# Designing a minibinder for an LmrA/YxaF-like protein

The target is a transcriptional regulator LmrA/YxaF-like C-terminal domain-containing protein from Micrococcales.

Target sequence: MKEVIEARAEALLSQQRRRLARVESLRGLELWRDELVERNALRNGAYGCPLGALANEIADHDEDTRKVIAAHFDAWLQLLTDAIEELKKRGVLIPSAEAHALATGLLAALQGGYLLAKTARDVRPMRVVLDMAIAQVRAYSTESNSA

Starting binder sequence: GDSDEMSEEEREQQQRQQRRGSDEVEEEFIRMLNSAAEDDDDAEEYAEIMLEDLEADLKQDGGEMTEEEKEAYKAVIMALRRMLMELAMKDDHS

Co-folded model of the target and the binder:
């Protein structure tokens, strides 16, 4: 059971790693949003993130499984943090942007978005929350903060 | 001659429905790719990643999909494969 969870989580992270490695602009981050939203639209919102679903069901009842889930969410959060830091390095975002906080917002919006889209059978709530999280990133863009 | 197993009307309707659904779904994904891609290598990487995601979805969750959902997945998968083949031929010939 734990090995099956690890294999699915690693496959998920591998895909996210490749996708996020290409984020070199705010448009690249919007593509990351659009890919996930349009993929779920093919299912009318019914896609359930396997990691998020397991976290809600198992984390309180199996400490070993909780640790595996937490480690994979931490790895996912690091991938998003690295993408934001790359935007800072490229001058897309101002240096004071708090990459880890912004990445936490993106990951939370994604997980909440999957939940809302699944219950609504409609990706629009998912698109809204991700767009809001990206708007917060955009608030730190060099263009938005140039004086 | 060669179209003996389906009525002509059924074949035309199936092709029309397949083409319209395929065209609309394919066009939207290709448009999204081109909107974000900076060059052919960028578009190729994006298409490869999306193709992997969609193929994994079919393998893992295909039993829970409606036939319409599966057809939409397959149409986008075919479009992405076609795009990758075109990019490969461009590098090889052009």
């Amino acid at each position: 059971m734990k090995e099956v969870i690890e294999a699915r989580a690693e496959a998920l992270l591998s895909q996210q790693r490749r996708r996020l490695a290409r984020v070199e602009s705010l448009r690249g981050l919007e593509l990351w949003r659009d890919e996930l939203v349009e993929r779920n639209a093919l299912r009318n919102g019914a896609y359930g993130c396997p990691l998020g679903a397991l976290a809600n069901e198992i984390a309180d009842h199996d400490e070993d499984t909780r640790k595996v889930i937490a480690a994979h969410f931490d790895a996912w959060l690091q991938l998003l943090t690295d993408a934001i830091e790359e935007l800072k390095k490229r001058g897309v975002l101002i240096p004071s942007a708090e990459a880890h906080a912004l990445a936490t917002g993106l990951l939370a919006a994604l997980q909440g978005g999957y939940l809302l889209a699944k219950t609504a059978r409609d990706v629009r709530p998912m698109r809204v929350v991700l767009d809001m999280a990206i708007a917060q990133v955009r608030a730190y863009s060099t263009e938005s903060n140039s004086a | 001659g060669d179209s003996d197993e389906m009525s002509e009307e059924e074949r035309e309707q199936q092709q029309r429905q397949q083409r319209r659904g395929s065209d609309e779904v394919e066009e939207e994904f290709i448009r999204m790719l081109n909107s974000a891609a900076e060059d052919d290598d960028d578009a190729e990487e994006y298409a490869e990643i999306m193709l992997e995601d969609l193929e994994a979805d079919l393998k893992q969750d295909g039993g829970e999909m409606t036939e319409e959902e599966k057809e939409a997945y397959k149409a986008v998968i075919m479009a992405l494969r076609r795009m990758l083949m075109e990019l490969a031929m461009k590098d090889d010939h052009s």

Every structure and outcome here is a computed prediction, with no laboratory measurement behind it.

## Trial 1

The binder receives three replacements: Phe29 to Glu, Ile49 to Leu and Met65 to Ser. Predicted affinity is severely compromised, so the starting design remains the incumbent, the best design so far.

The original residues pack against the target: Phe29 on Glu38 and Leu42, Ile49 on Arg22, and Met65 on Arg43. The variant has no reliable placement. Putting a carboxylate beside the target's Glu38 may be costly, but the three effects cannot be separated.

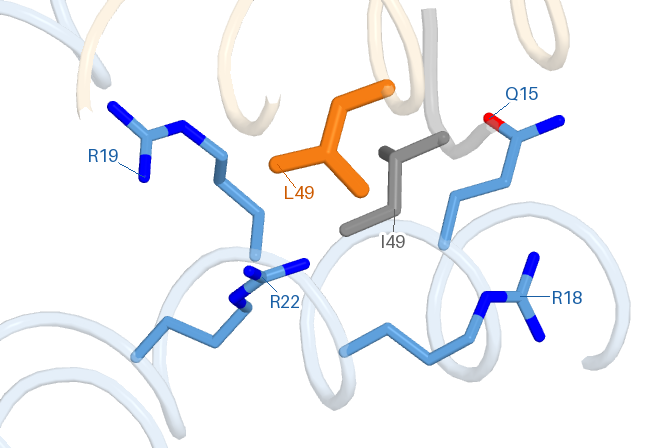
Ile49 to Leu beside target Gln15, Arg18, Arg19 and Arg22, with the old side chain gray, the new one orange and target residues blue. Only one of the repeated predictions is pictured each time, with dashes for its possible hydrogen bonds; the text counts only contacts that most of the models share.

## Trial 2

Changing Met50 to Lys, Glu52 to Leu and Asp53 to Arg in binder helix 3 greatly reduces predicted binding. The incumbent stays.

Met50 rests on target Glu35, while Glu52 forms a salt bridge with target Arg18, and Asp53 with target Arg19 and Arg39. The variant cannot be positioned with confidence. Removing two acids and adding two bases probably makes the helix repel this arginine-rich surface.

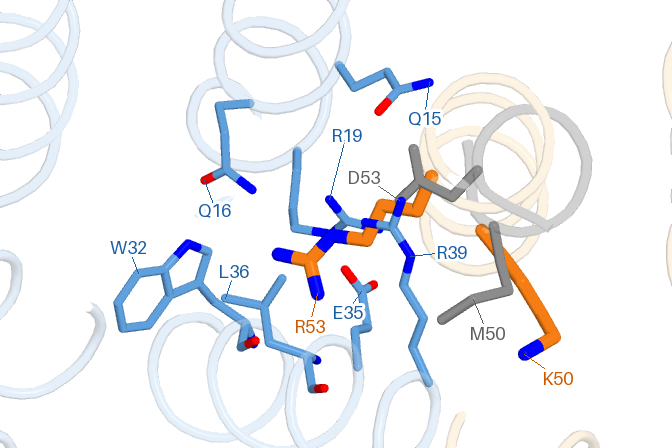
Asp53 to Arg and Met50 to Lys, laid onto the earlier pose, near target Arg19, Glu35 and Arg39.

## Trial 3

With Tyr73 to Leu in helix 4, predicted affinity decreases, and the replacement is dropped.

Tyrosine packs against target Leu42 and Arg43, whereas leucine only grazes Leu42. New contacts elsewhere, including binder Asp57 with target Tyr47, do not compensate. A short side chain with no polar group may be a poor neighbour for the arginine.

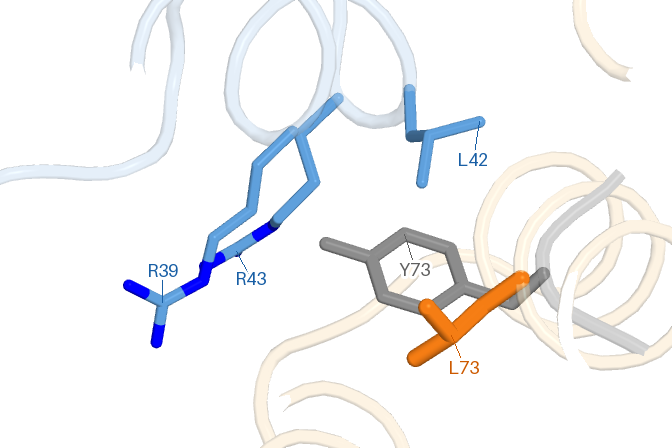
Tyr73 to Leu beside target Arg39, Leu42 and Arg43.

## Trial 4

The Glu69 to Gln variant is predicted to perform better than the incumbent and takes its place.

This helix 4 residue gives up a salt bridge with target Arg43 but still packs against it, and now hydrogen bonds to its backbone and to target Asn44. Binder Asp61 picks up a salt bridge with Arg43. An amide can donate hydrogen bonds where a carboxylate cannot, which plausibly explains the gain.

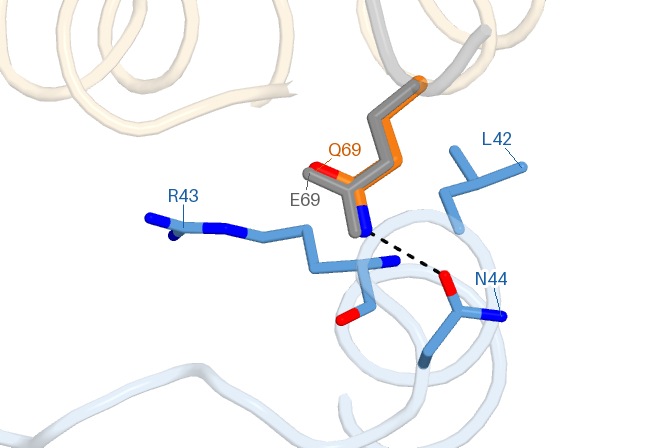
Glu69 to Gln beside target Leu42, Arg43 and Asn44.

## Trial 5

Ser35 to Gly, in helix 2, is flagged as a predicted affinity loss and is not kept.

The serine's backbone hydrogen bond to target Arg27 disappears, as does the packing of binder Leu33 on target Leu31. Glycine has the same backbone groups, so the effect is probably indirect: its flexibility may loosen the helix.

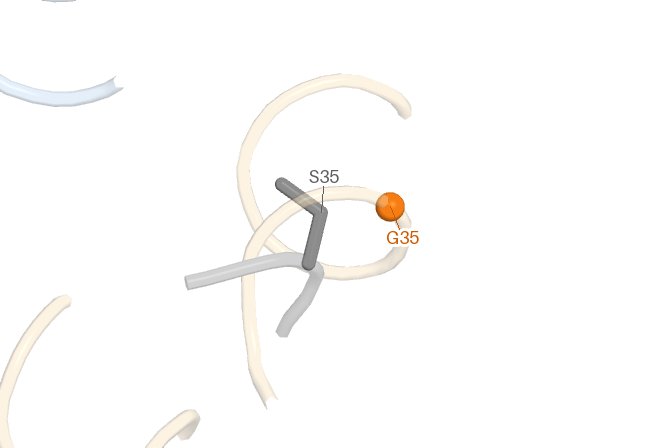
Ser35 to Gly, with no target residue near enough to be drawn.

## Trial 6

A variant combining Gln18 to Ser, Asp40 to Tyr and Leu54 to Ile is set against the incumbent, and its predicted binding is about the same. It is not adopted.

Binder position 18 has no lasting contact in either form, and Ile54 lies on target Arg39 as leucine does. In the loop, Tyr40 reaches target Leu31, which aspartate does not, but binder Met32 and Leu33 lose that same partner. The exchanges may simply cancel.

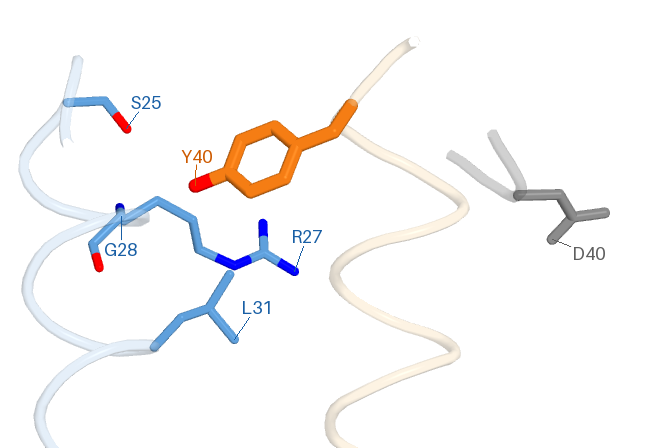
Asp40 to Tyr, with the old binder laid onto the new pose, near target Ser25, Arg27, Gly28 and Leu31.

## Trial 7

With Gln18 to Ser, Asp39 to His and Asp40 to Tyr, predicted affinity is improved. All three pass into the new incumbent.

Neither aspartate has a stable partner. His39, at the end of helix 2, now packs on target Arg27 and Leu31, and Tyr40 on target Arg22 and Leu31, while Ser18 remains out of contact. Binder Tyr46 also gains a hydrogen bond to target Glu35. The rings may help by covering leucine and the arginine stems. Comparison with trial 6 points toward His39, but position 54 also differs, so the credit is uncertain.

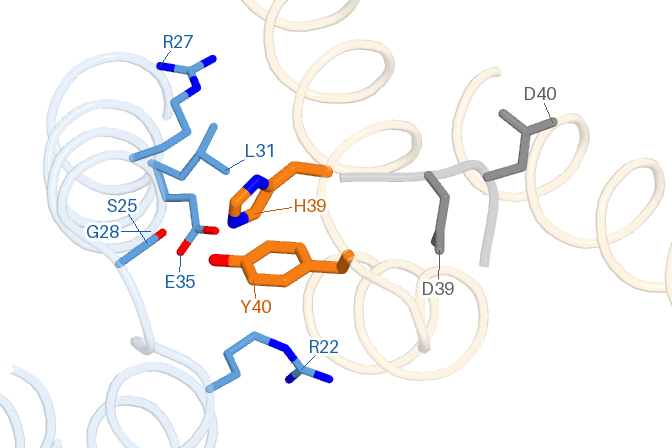
Asp39 to His and Asp40 to Tyr, with the old binder laid onto the new pose, near target Arg22, Arg27 and Leu31.

## Trial 8

In this binder, Ile49 to Glu boosts predicted binding, and the variant becomes the incumbent.

Isoleucine, in helix 3, only packs against target Arg18. Glutamate preserves that packing and adds salt bridges with target Arg18, Arg19 and Arg22. A negative charge within this cluster apparently outweighs the contacts lost elsewhere, including the salt bridge from binder Glu45 to Arg22.

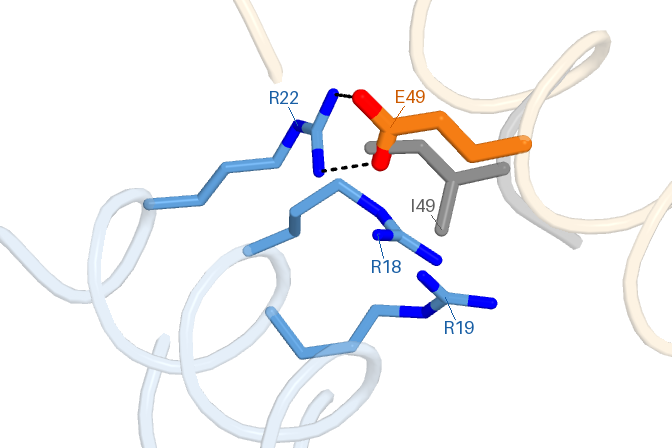
Ile49 to Glu beside target Arg18, Arg19 and Arg22.

## Trial 9

With Phe29 to Met, predicted affinity is maintained, and the incumbent keeps Phe29.

Both side chains pack from helix 2 against target Glu38, Arg39 and Leu42. The site seems to accept hydrophobic bulk with or without a ring.

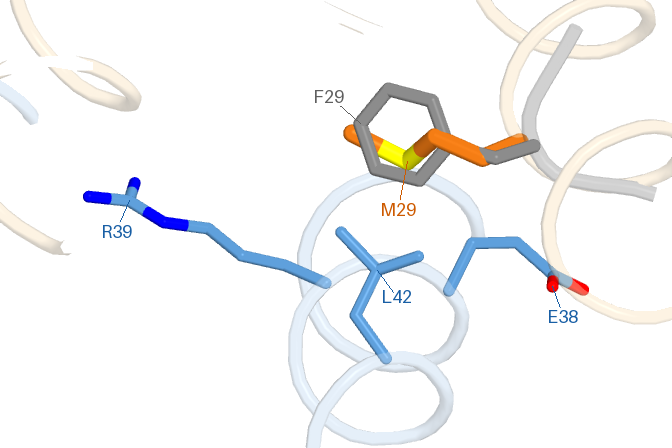
Phe29 to Met beside target Glu38, Arg39 and Leu42.

## Trial 10

The variant with Asp2 to Asn, His39 to Glu and Asp53 to Glu is predicted to perform on par with the incumbent, which stays.

Binder position 2 remains out of contact. Glu39 reproduces histidine's hydrogen bond to target Ser25 and its packing on Arg27 and Leu31, suggesting that a ring is optional here. Glu53 keeps the salt bridge with target Arg19 and trades Arg18 for Arg39, but approaches the target's like-charged Glu35.

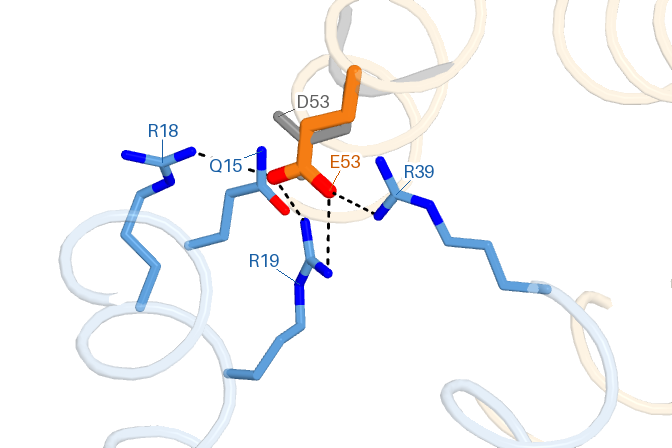
Asp53 to Glu beside target Gln15, Arg18, Arg19 and Arg39.

## Trial 11

Ala36 to Phe, Tyr40 to Gln and Tyr46 to Trp are together flagged as a large predicted affinity loss. None is kept.

The binder adopts a different pose. Phe36 lies on target Ala53, Leu54 and Glu57, Gln40 brushes target Lys118, and Trp46 meets target Pro50. Both tyrosines' contacts with target Arg22 are gone. Added bulk at positions 36 and 46, or the missing ring at 40, may disrupt the original fit.

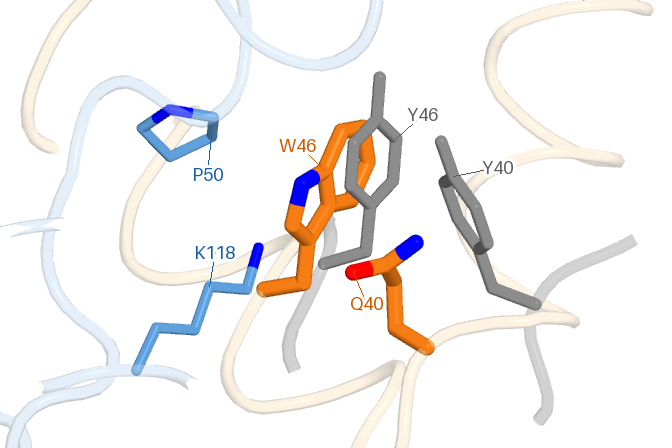
Tyr46 to Trp and Tyr40 to Gln, with the old binder laid onto the new pose, near target Pro50 and Lys118.

## Trial 12

When Asp61 to Leu, Gln69 to Asn and Tyr73 to Gln are set against the incumbent, predicted binding is inferior. The incumbent stands.

Leu61 packs on target Arg43 and Tyr47 but forfeits aspartate's salt bridge with target Arg8. The shorter Asn69 loses the hydrogen bond to the Arg43 backbone, and Gln73 exchanges tyrosine's packing for a hydrogen bond to Arg43. Any of these losses could contribute.

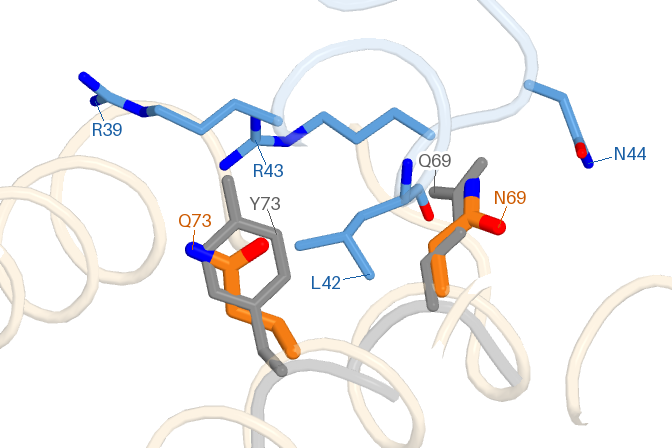
Gln69 to Asn and Tyr73 to Gln beside target Leu42, Arg43 and Asn44.

## Trial 13

For Gln14 to Tyr, predicted affinity is essentially unaltered, and the incumbent is retained.

Neither residue makes a persistent contact from helix 1, which probably explains the indifference.

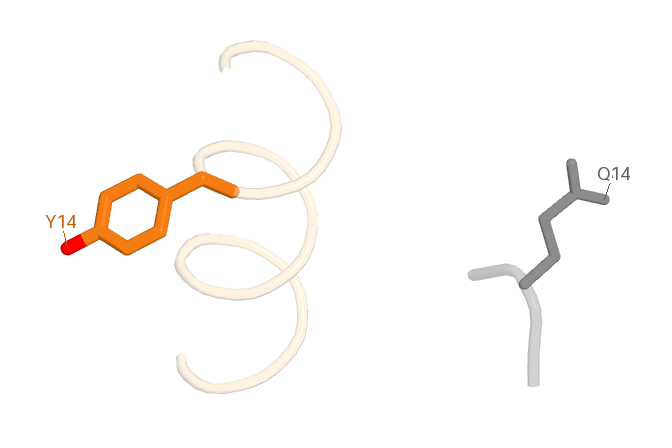
Gln14 to Tyr, with the old binder laid onto the new pose and no target residue near enough to be drawn.

## Trial 14

Combining Tyr40 to Asp, Asp61 to Trp and Tyr73 to Phe sharply reduces predicted binding. All three are discarded.

Asp40 loses tyrosine's hold on target Arg22 and Leu31, and binder Asp42 loses its salt bridge with Arg22. Trp61 packs on target Arg8 and Pro50 but cannot pair charges. Phe73 retains tyrosine's packing, so positions 40 and 61 are the likelier causes.

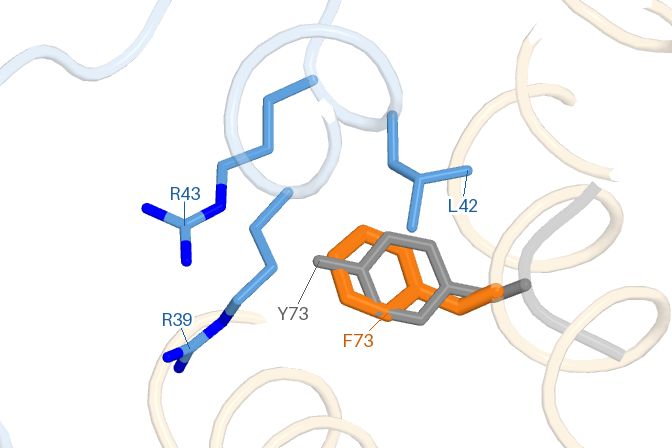
Tyr73 to Phe beside target Arg39, Leu42 and Arg43.

## Trial 15

With Ala36 to Ile, Glu49 to Arg and Met65 to Phe, predicted affinity decreases steeply. The incumbent stays.

The pose shifts, and the light contact at position 36 moves from target Leu31 to target Leu54. Arg49 loses glutamate's salt bridges, and Phe65 loses methionine's packing on target Arg43. Repulsion between Arg49 and the arginine cluster is a plausible cause, though it is not tested alone.

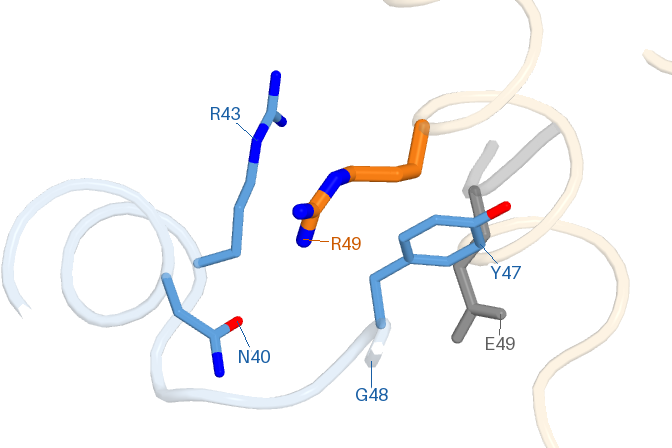
Glu49 to Arg, with the old binder laid onto the new pose, near target Asn40, Arg43, Tyr47 and Gly48.

## Trial 16

Alone, Tyr73 to Gln is predicted to perform about as well as the incumbent, and it is not adopted.

Glutamine only skims target Leu42 and Arg43, but binder Asp61 gains a salt bridge with Arg43, perhaps compensating. The ring therefore seems dispensable here, and the decline in trial 12 more likely involves positions 61 or 69.

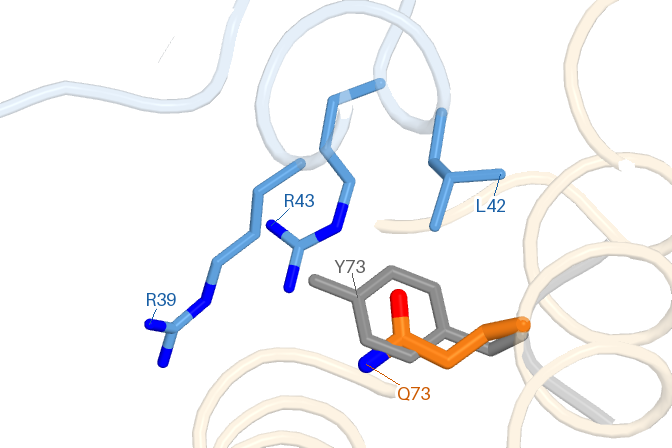
Tyr73 to Gln beside target Arg39, Leu42 and Arg43.

## Trial 17

Phe29 to Tyr, Met32 to Phe and Gln60 to Met are flagged as making little predicted difference to affinity. The incumbent remains.

Tyr29 keeps phenylalanine's partners, Phe32 extends its packing to target Leu31 and Glu38, and Met60 settles against target Arg8. Binder His39 and Tyr46, however, lose their hydrogen bonds to target Ser25 and Glu35, possibly offsetting the added packing.

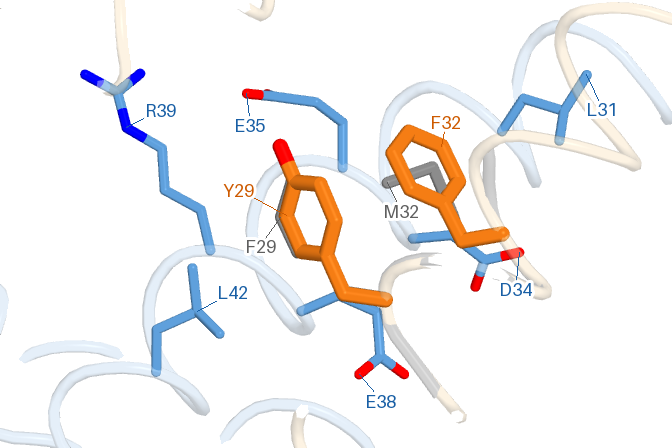
Met32 to Phe and Phe29 to Tyr near target Leu31, Asp34, Glu35, Glu38, Arg39 and Leu42.

## Trial 18

The variant with Glu45 to Tyr, Met50 to Leu and Leu54 to Arg is predicted to bind much like the incumbent. It is not carried forward.

Position 45 stays at the fringe of target Arg22, while Leu50 keeps the packing on target Glu35 and adds Arg19. Arg54 forms a salt bridge with Glu35 but sits near the like charges of target Arg19 and Arg39, and binder Phe29 loses its packing. Gains and losses appear to balance.

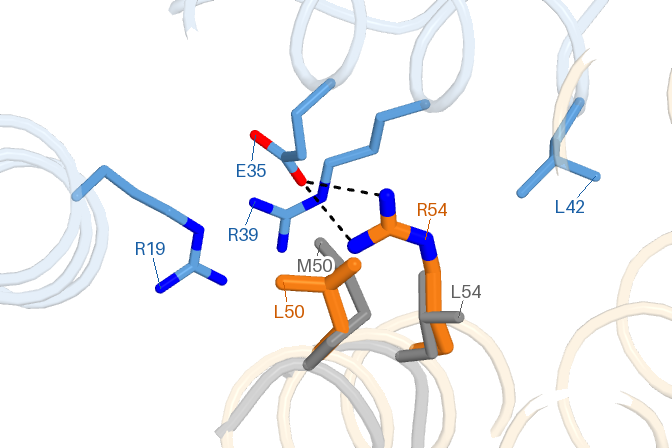
Leu54 to Arg and Met50 to Leu near target Arg19, Glu35, Arg39 and Leu42.

## What the target wants from a binder

The best design is the incumbent from trial 8, carrying Gln18 to Ser, Asp39 to His, Asp40 to Tyr, Ile49 to Glu and Glu69 to Gln. It is predicted to bind far better than the starting design, with a confidently modelled interface.

Final binder sequence: GDSDEMSEEEREQQQRQSRRGSDEVEEEFIRMLNSAAEHYDDAEEYAEEMLEDLEADLKQDGGEMTEEQKEAYKAVIMALRRMLMELAMKDDHS

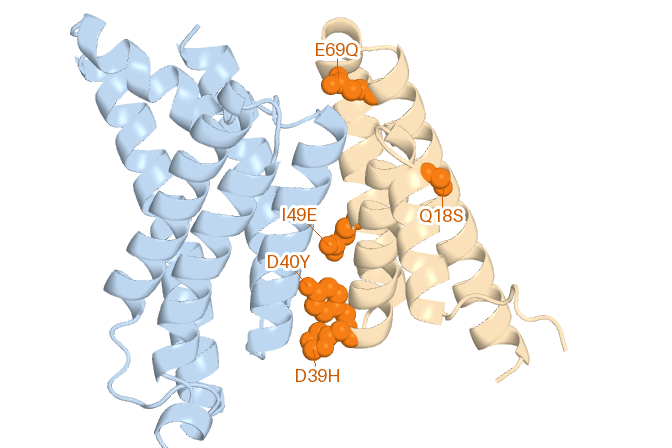
The whole final complex, with the target pale blue, the binder pale orange and side chains that differ from the start as orange spheres.

The predictions favor acids facing the target's arginines. Binder Glu49, whose benefit is shown in isolation, works with Asp42 and Asp53 across the cluster of Arg18, Arg19 and Arg22. Asp57 pairs with target Arg39, and Asp61 with target Arg8. Beside target Arg43, however, they favor glutamine at position 69, able to reach the backbone with a hydrogen bond.

They also favor packing around these charges: Phe or Met at position 29 against target Leu42, His39 and Tyr40 over target Leu31, and Tyr46 against target Arg19 and Arg22. Position 73 accepts Tyr or Gln, while positions 14 and 18 make no steady contact.

Glycine at 35 and leucine at 73 are each predicted to weaken binding. On the less certain evidence of combined replacements, it is also best to avoid positive charge at 49 or 53, an acid at 29, bulk at 36, and removal of Tyr40 or Asp61.